A site built largely from β-strands and their adjoining loops poses a mixed chemical problem: a binder has to cover aliphatic and aromatic side chains while accommodating the polar and charged groups among them. The target here, a BFN domain-containing protein from Thermoproteus, presented such a surface to a helical minibinder of 63 residues. All structures and binding effects were computed, and none was measured.

Target sequence: MESSPSRGSEEPLLSIVTSPYVKSITLIKGGKAFLLQYYPGSRDIYAAVVAKGREERIDDEGVVKAARALTKLMRFIGKAVKSRYYSFTGTIKAEGEALVFKPYISPTSTAVVAIRGNRIVVEVPNVLKKRLEARVDVAAAIRYILRRLNST

Starting binder: MSEAAKEFIKKDIEILKKLKAKLEEAKAKGENSKEAEIDYYHHKEYFKSSLEIRKIALNLEKQ

Modelled complex:
């Protein structure tokens, strides 16, 4: 997939990173970014919105709740594709009632991650399809973060 | 950049330094360094990407 700087500002991008040393989620839309970052073994969580040339920390319990839901998403994606260490980036957009995340999981392979409420489906075409019913509403977490970006 | 953001960037740098030191120690002892290499370079690529994403977001606002 080829992208240009001008077209990147039209579609939200979601980047997820997991390793033994860091967990990170970044959602980019319209020249703004929501950042989530924490370290295994630490109680510290960093969340912020980068907008209008400024980076402003978000430090309330609502954001932490959304970050937990997103952390569940990234752990399930890793389990589904059997990758414990990864950095996956792709577009995320609404398709009906679902949010659809299309990360590159290798230079030649894209997964399709459909998120409908608390239900997550990960599919790699012609390879696998896995489902999880989470205990939290993952779609709501992403929509909350998008609303935070839009209001900034 | 806020002090909180700087603090977390410092934490990333500290992790990177520790992973580099573990890698150099394994090499100096003649031990298998493959896992230390994976840990170091994965974190290094993560850190580079995190800074680049932040930079891109800031630059798009300036347009």
């Amino acid at each position: 997939m080829e992208s240009s700087p001008s077209r990147g500002s039209e579609e939200p991008l979601l980047s997820i990173v997991t390793s033994p040393y860091v967990k990170s989620i970044t959602l980019i839309k319209g020249g703004k970014a929501f950042l989530l970052q924490y370290y295994p073994g630490s109680r510290d969580i960093y969340a912020a919105v980068v907008a209008k040339g400024r980076e402003e920390r978000i430090d309330d319990e609502g954001v932490v709740k959304a970050a937990r839901a997103l952390t569940k998403l990234m752990r399930f994606i890793g389990k589904a594709v059997k990758s414990r260490y990864y950095s996956f980036t792709g577009t995320i957009k609404a398709e009906g009632e679902a949010l659809v995340f299309k990360p590159y999981i290798s230079p030649t392979s894209t997964a399709v991650v459909a998120i409908r409420g608390n239900r997550i489906v990960v599919e790699v075409p012609n390879v696998l399809k896995k489902r999880l019913e989470a205990r939290v509403d993952v779609a709501a977490a992403i929509r909350y973060i998008l609303r935070r970006l839009n209001s900034t | 950049m806020s002090e909180a953001a700087k603090e977390f960037i410092k934490k990333d740098i500290e992790i990177l330094k520790k992973l580099k030191a573990k890698l150099e120690e394994a090499k100096a002892k003649g031990e298998n360094s493959k896992e230390a290499e994976i840990d170091y370079y994965h974190h290094k690529e993560y850190f580079k990407s995190s800074l680049e994403i932040r930079k891109i977001a800031l630059n798009l606002e300036k347009q």

Each variant was made from the best design so far and compared with it. Residues belong to the binder unless identified as the target's.

## Variant 1: L58K

L58K left predicted affinity about the same and was not kept. In helix 2, leucine had rested against target V50 and G53, whereas lysine only grazed the glycine. New contacts from A57 and E61 to target G53 may have offset the loss.

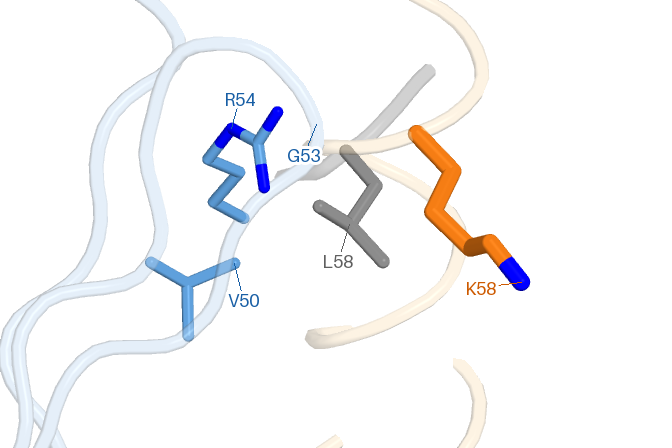
L58K is shown with the old side chain in gray, the new one in orange, and target V50, G53 and R54 in blue. Only one of the repeated predictions is pictured each time, with dashes for its possible hydrogen bonds; the text follows the consensus of the predictions, so the two can differ.

## Variant 2: R54D

The R54D variant was predicted to bind far more weakly and was discarded. Arginine in helix 2 had contacted target L35 and formed a salt bridge with target E55. With aspartate, the binder could not be placed reliably, plausibly because attraction to the glutamate had become repulsion.

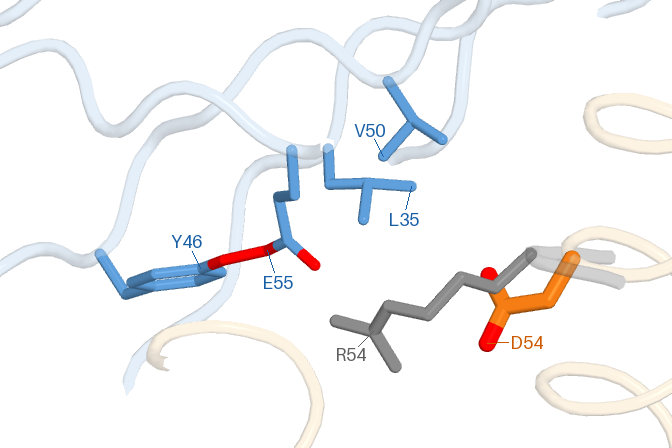
R54D is shown with target L35, Y46, V50 and E55.

## Variant 3: F8R

F8R made little difference to predicted binding, so the starting design stayed. Like phenylalanine, arginine in helix 1 lay against target Y39 and Y46, although the backbone hydrogen bond to target Y39 disappeared. Its long chain and flat guanidinium group may have substituted for the ring.

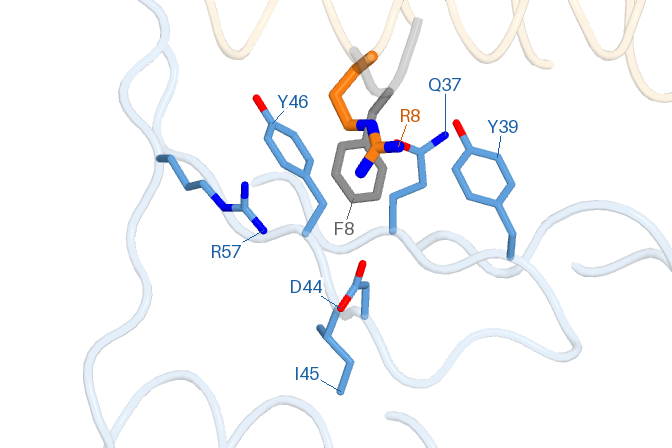
F8R appears beside target Y39, D44, I45 and Y46.

## Variant 4: H42F

Predicted affinity rose with H42F, which was carried forward. Histidine in helix 2 had contacted only target Y85, while phenylalanine also reached target V17, S19, Y86 and S87. The nonpolar ring probably suited this partly hydrophobic patch better. Neighboring H43 gained a hydrogen bond to target S19 and exchanged contact with target V22 for target Y21.

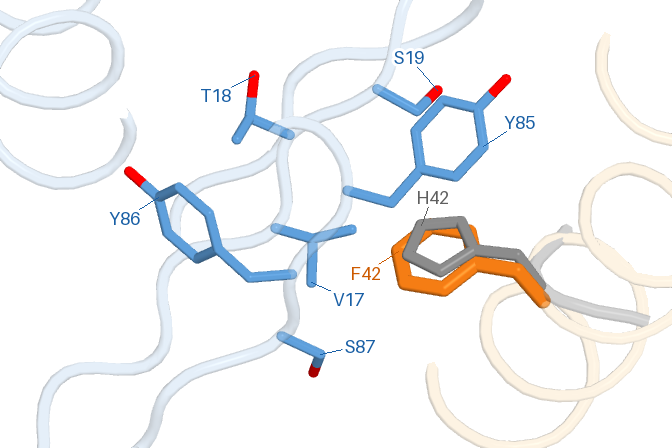
H42F is shown among target V17, S19, Y85, Y86 and S87.

## Variant 5: D12A

D12A made the design far less likely to bind, by the model, and was dropped. Aspartate had hydrogen-bonded to target Q37 and Y39, which alanine's methyl group cannot do. No dependable binding arrangement emerged, suggesting that these bonds helped to position helix 1.

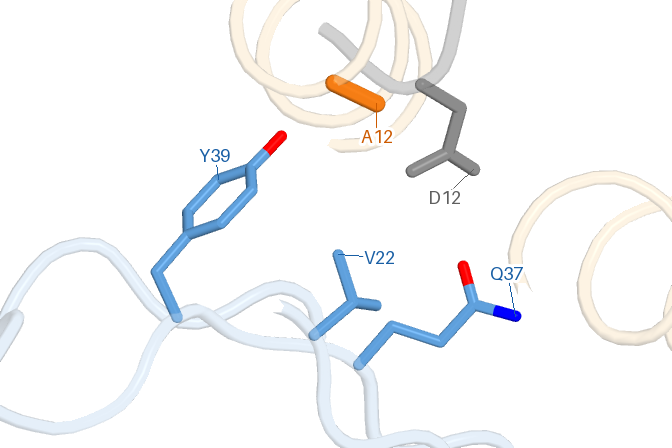
D12A is drawn with target V22, Q37 and Y39.

## Variant 6: R54Q

R54Q gave a poorer predicted binder, and arginine was retained. Glutamine lost the salt bridge to target E55 and scarcely reached target L35, while I53 lost contact with target T26. Together with the larger penalty for aspartate, this pointed to a preference for positive charge here.

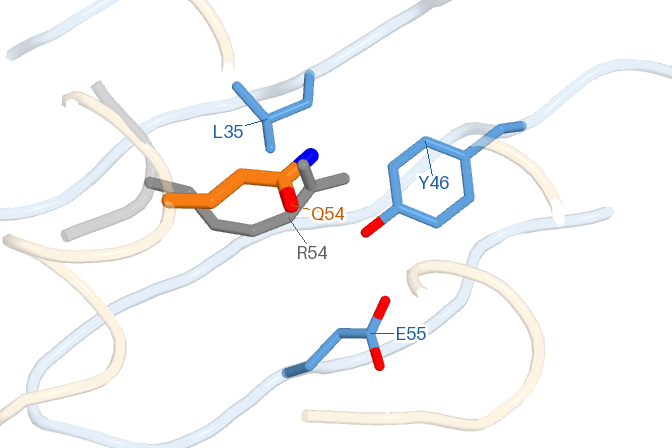
R54Q appears with target L35, Y46 and E55.

## Variant 7: S50L

S50L was expected to help binding and joined H42F in the best design so far. Serine in helix 2 had made no persistent target contact. Leucine lightly brushed target T26, L35 and Q37, and H43 regained contact with target V22. These modest contacts did not fully explain the gain, to which leucine's greater helix propensity may have contributed.

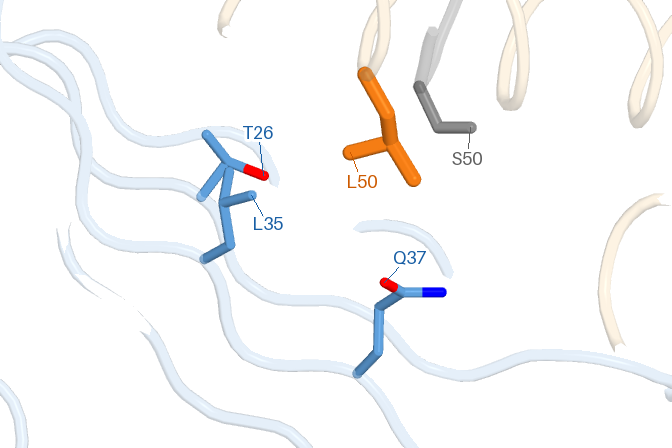
S50L is shown near target T26, L35 and Q37.

## Variant 8: H43Y

With H43Y, predicted affinity fell, so histidine stayed. Tyrosine at this helix 2 position still met target Y21 and V22, but lost the hydrogen bond to target S19 and the contact with target Y85. Its hydroxyl, farther from the backbone than histidine's ring nitrogens, was presumably poorly placed to replace them.

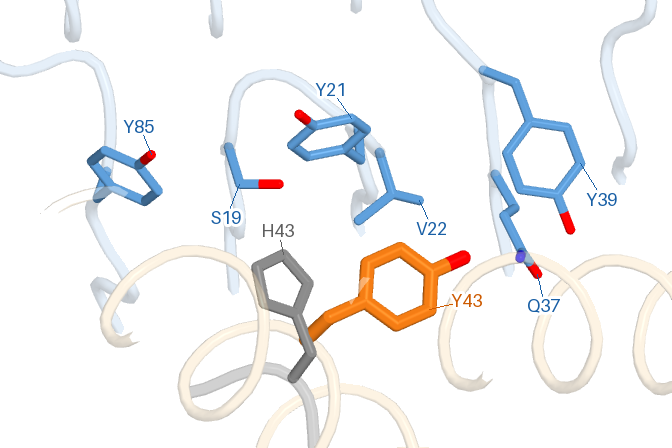
H43Y is drawn with target S19, Y21, V22 and Y85.

## Variant 9: H43F

H43F was expected to hurt binding greatly and was rejected. Phenylalanine preserved the same packing as tyrosine and likewise lost histidine's interactions with target S19 and Y85. Both results suggested a need for a compact, hydrogen-bonding ring, although the contacts did not explain why phenylalanine fared worse.

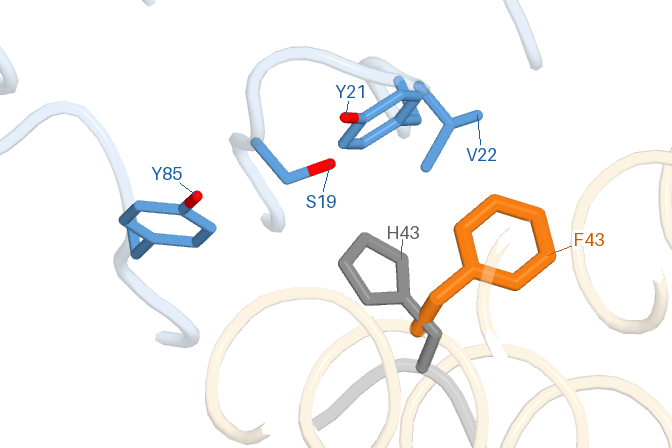
H43F appears beside target S19, Y21, V22 and Y85.

## Variant 10: I53S

The I53S variant was predicted to bind more weakly and was set aside. Isoleucine in helix 2 had covered target T26 and I28, whereas serine found no lasting partner. A small polar side chain probably left this strand surface uncovered. F42, H43 and R54 also lost some packing.

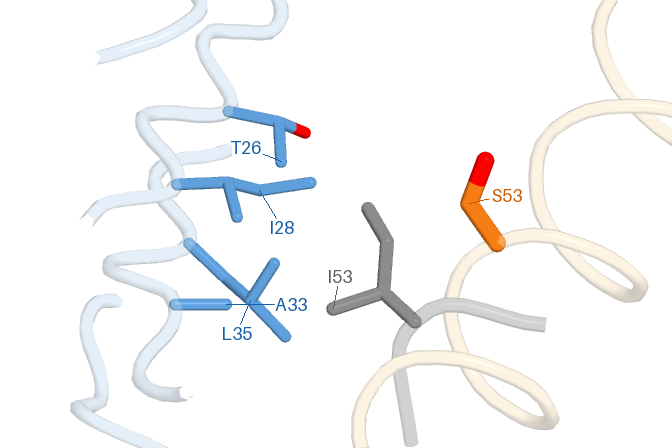
I53S is shown with target T26, I28, A33 and L35.

## Variant 11: F42Y

Predicted affinity fell sharply with F42Y, and phenylalanine was retained. Of the patch that phenylalanine had covered, tyrosine contacted only target Y85. The binder shifted, and its Y46 lost a hydrogen bond to target Q37. The added hydroxyl may have been too bulky or too polar for the original fit.

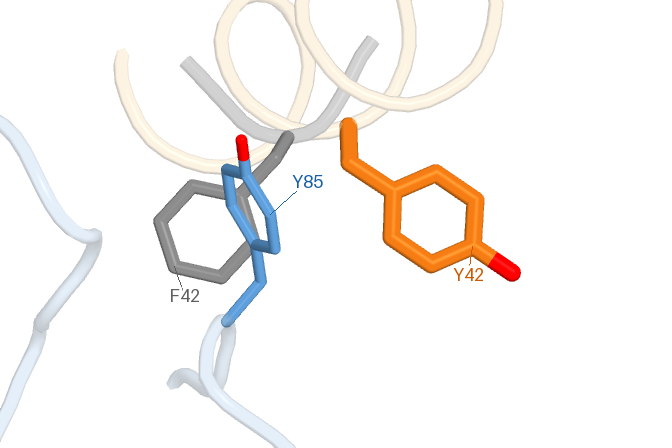
F42Y is shown beside target Y85, with the old binder overlaid on the new pose.

## Variant 12: A57Y

A57Y produced a better predicted binder and was carried forward with H42F/S50L. Alanine, late in helix 2, had touched only target V50. Tyrosine kept that contact and extended to target G31, K32 and A33, while its backbone hydrogen-bonded to that of target G53. The ring probably filled unused space, outweighing the lost contact between I53 and target I28.

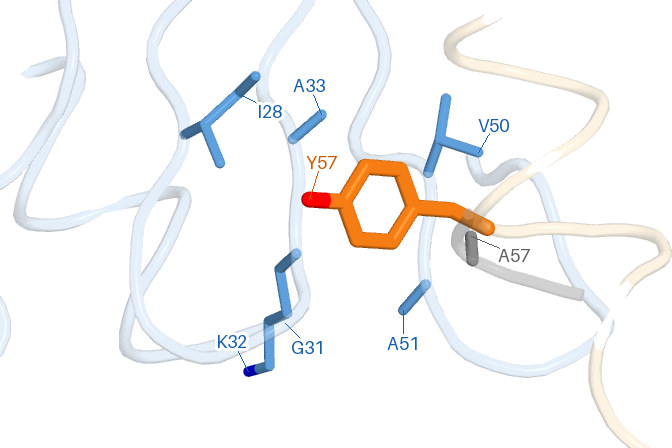
A57Y is drawn among target G31, K32, A33 and V50.

## Variant 13: Y46I

By the model, Y46I made binding less likely, and it was not adopted. The binder's tyrosine in helix 2 had spanned target V17, V22 and S24 and hydrogen-bonded to target Q37. Isoleucine kept only target V17, suggesting that hydrophobicity could not replace the ring's reach and hydroxyl.

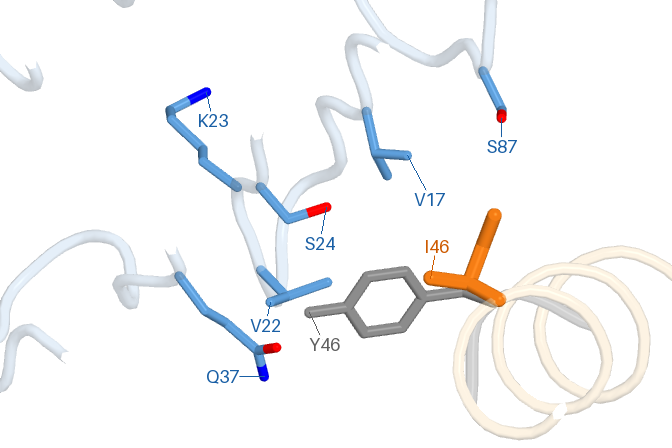
Y46I appears with target V17, V22, S24 and Q37.

## Variant 14: I15E

I15E yielded a much poorer predicted binder and was discarded. Isoleucine in helix 1 had nestled against target Y21 and Y39, but glutamate only skimmed the former. H43 also lost its hydrogen bond to target S19. A carboxylate was probably a poor substitute for nonpolar bulk against these rings.

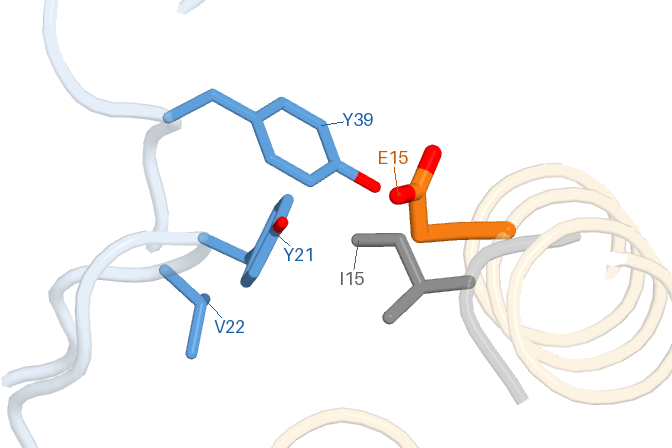
I15E is shown with target Y21, V22 and Y39.

## Variant 15: L60E

L60E was expected neither to help nor to hurt, and leucine remained. In the C-terminal loop, leucine had no stable target contact in the best design so far. Glutamate made only glancing contact with target R7, K52 and G53, apparently too little to benefit from the positive charges.

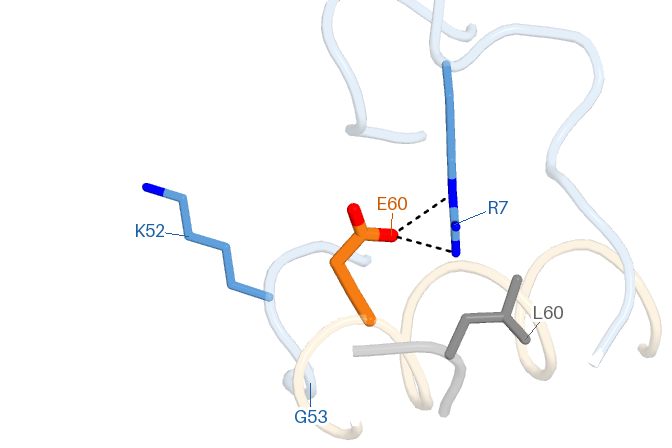
L60E is shown near target R7, K52 and G53, with the old binder overlaid on the new pose.

## Variant 16: S2Y

The S2Y variant was predicted to bind much more weakly and was dropped. Serine in the N-terminal loop had just brushed target Y46. Tyrosine lay against target G53 and hydrogen-bonded to its backbone, while E61 lost contact with target K52. This exchange did not account for so large a penalty.

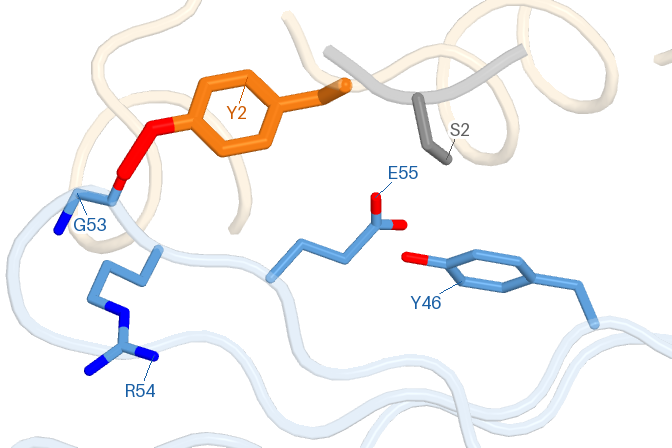
S2Y is drawn with target Y46, G53, R54 and E55.

## Variant 17: I53V

Predicted affinity held roughly steady with I53V, which was not kept. Isoleucine had contacted target T26 and L35, and valine retained the latter. Set against the serine result, this suggested that the position tolerated a shorter side chain if it remained nonpolar and still reached the target.

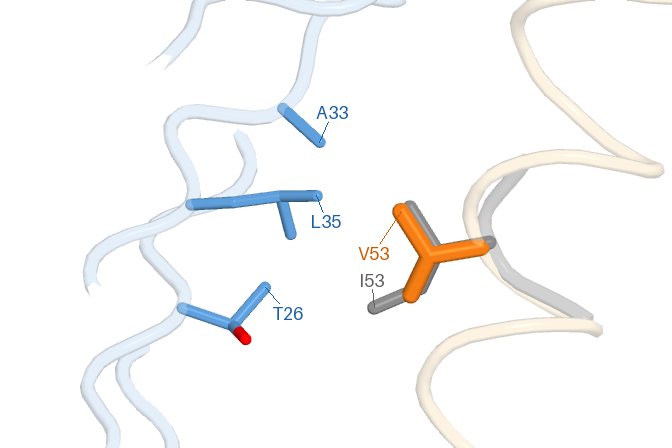
I53V appears beside target T26, A33 and L35.

## Variant 18: K22R

K22R left the design about as likely to bind, by the model, so lysine stayed. Arginine in helix 1 turned a marginal contact with target Y21 into a hydrogen bond. Competition from water may have made that bond worth little.

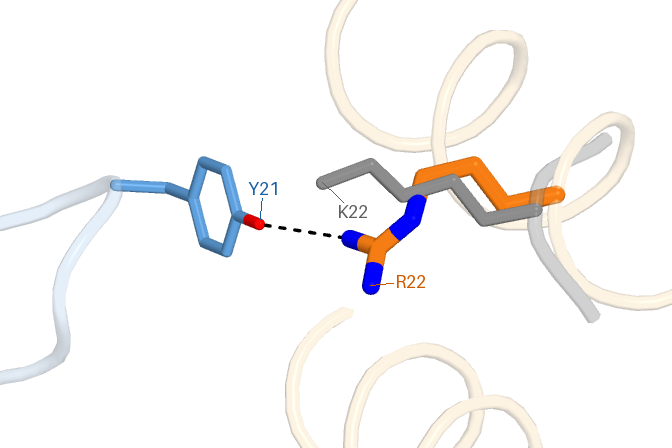
K22R is shown with target Y21.

## Variant 19: I15A

I15A lowered predicted affinity steeply and was rejected. Alanine gave up isoleucine's packing against target Y21 and Y39, and new contacts at D39 and F42 did not compensate. Because alanine and glutamate both fared badly, lost nonpolar packing was a likelier common cause than charge.

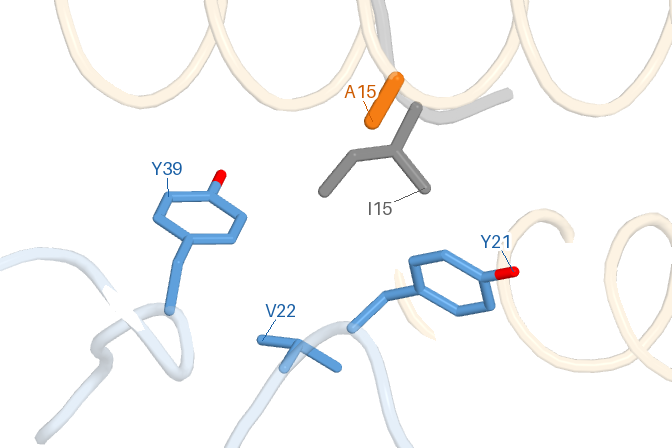
I15A is drawn with target Y21, V22 and Y39.

## Final design and site preferences

The best design overall carried H42F/S50L/A57Y. It had a confidently modelled interface and was predicted to bind far more tightly than the starting binder.

Final binder: MSEAAKEFIKKDIEILKKLKAKLEEAKAKGENSKEAEIDYYFHKEYFKSLLEIRKIYLNLEKQ

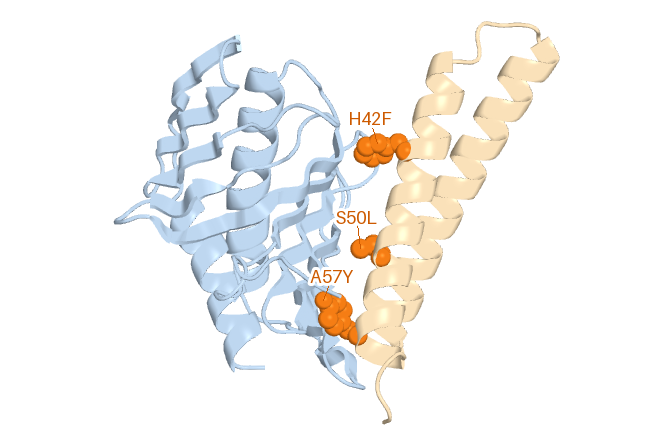
The whole final complex is shown with the target in pale blue, the binder in pale orange, and side chains that differ from the start as orange spheres.

The predictions favored nonpolar coverage along both helices. This meant phenylalanine at position 42 against target V17 and Y85 to S87, tyrosine at 57 over target G31 to A33 and V50, and isoleucine at 15 against target Y21 and Y39. Leucine was preferred to serine at 50, and either isoleucine or valine served at 53.

They also favored specific polar partners: D12 for target Q37 and Y39, H43 for target S19, the binder's Y46 for target Q37, and its positively charged R54 for target E55. Positions 8, 22, 58 and 60 tolerated the charged replacements tried.

The changes to avoid, by the model, were removing the carboxylate at 12 or the ring at 46, neutralizing or reversing the charge at 54, and placing a small or acidic residue at 15 or serine at 53. Larger aromatic side chains were not a general solution, since tyrosine at 2 or 42 and either tyrosine or phenylalanine at 43 all lowered predicted affinity.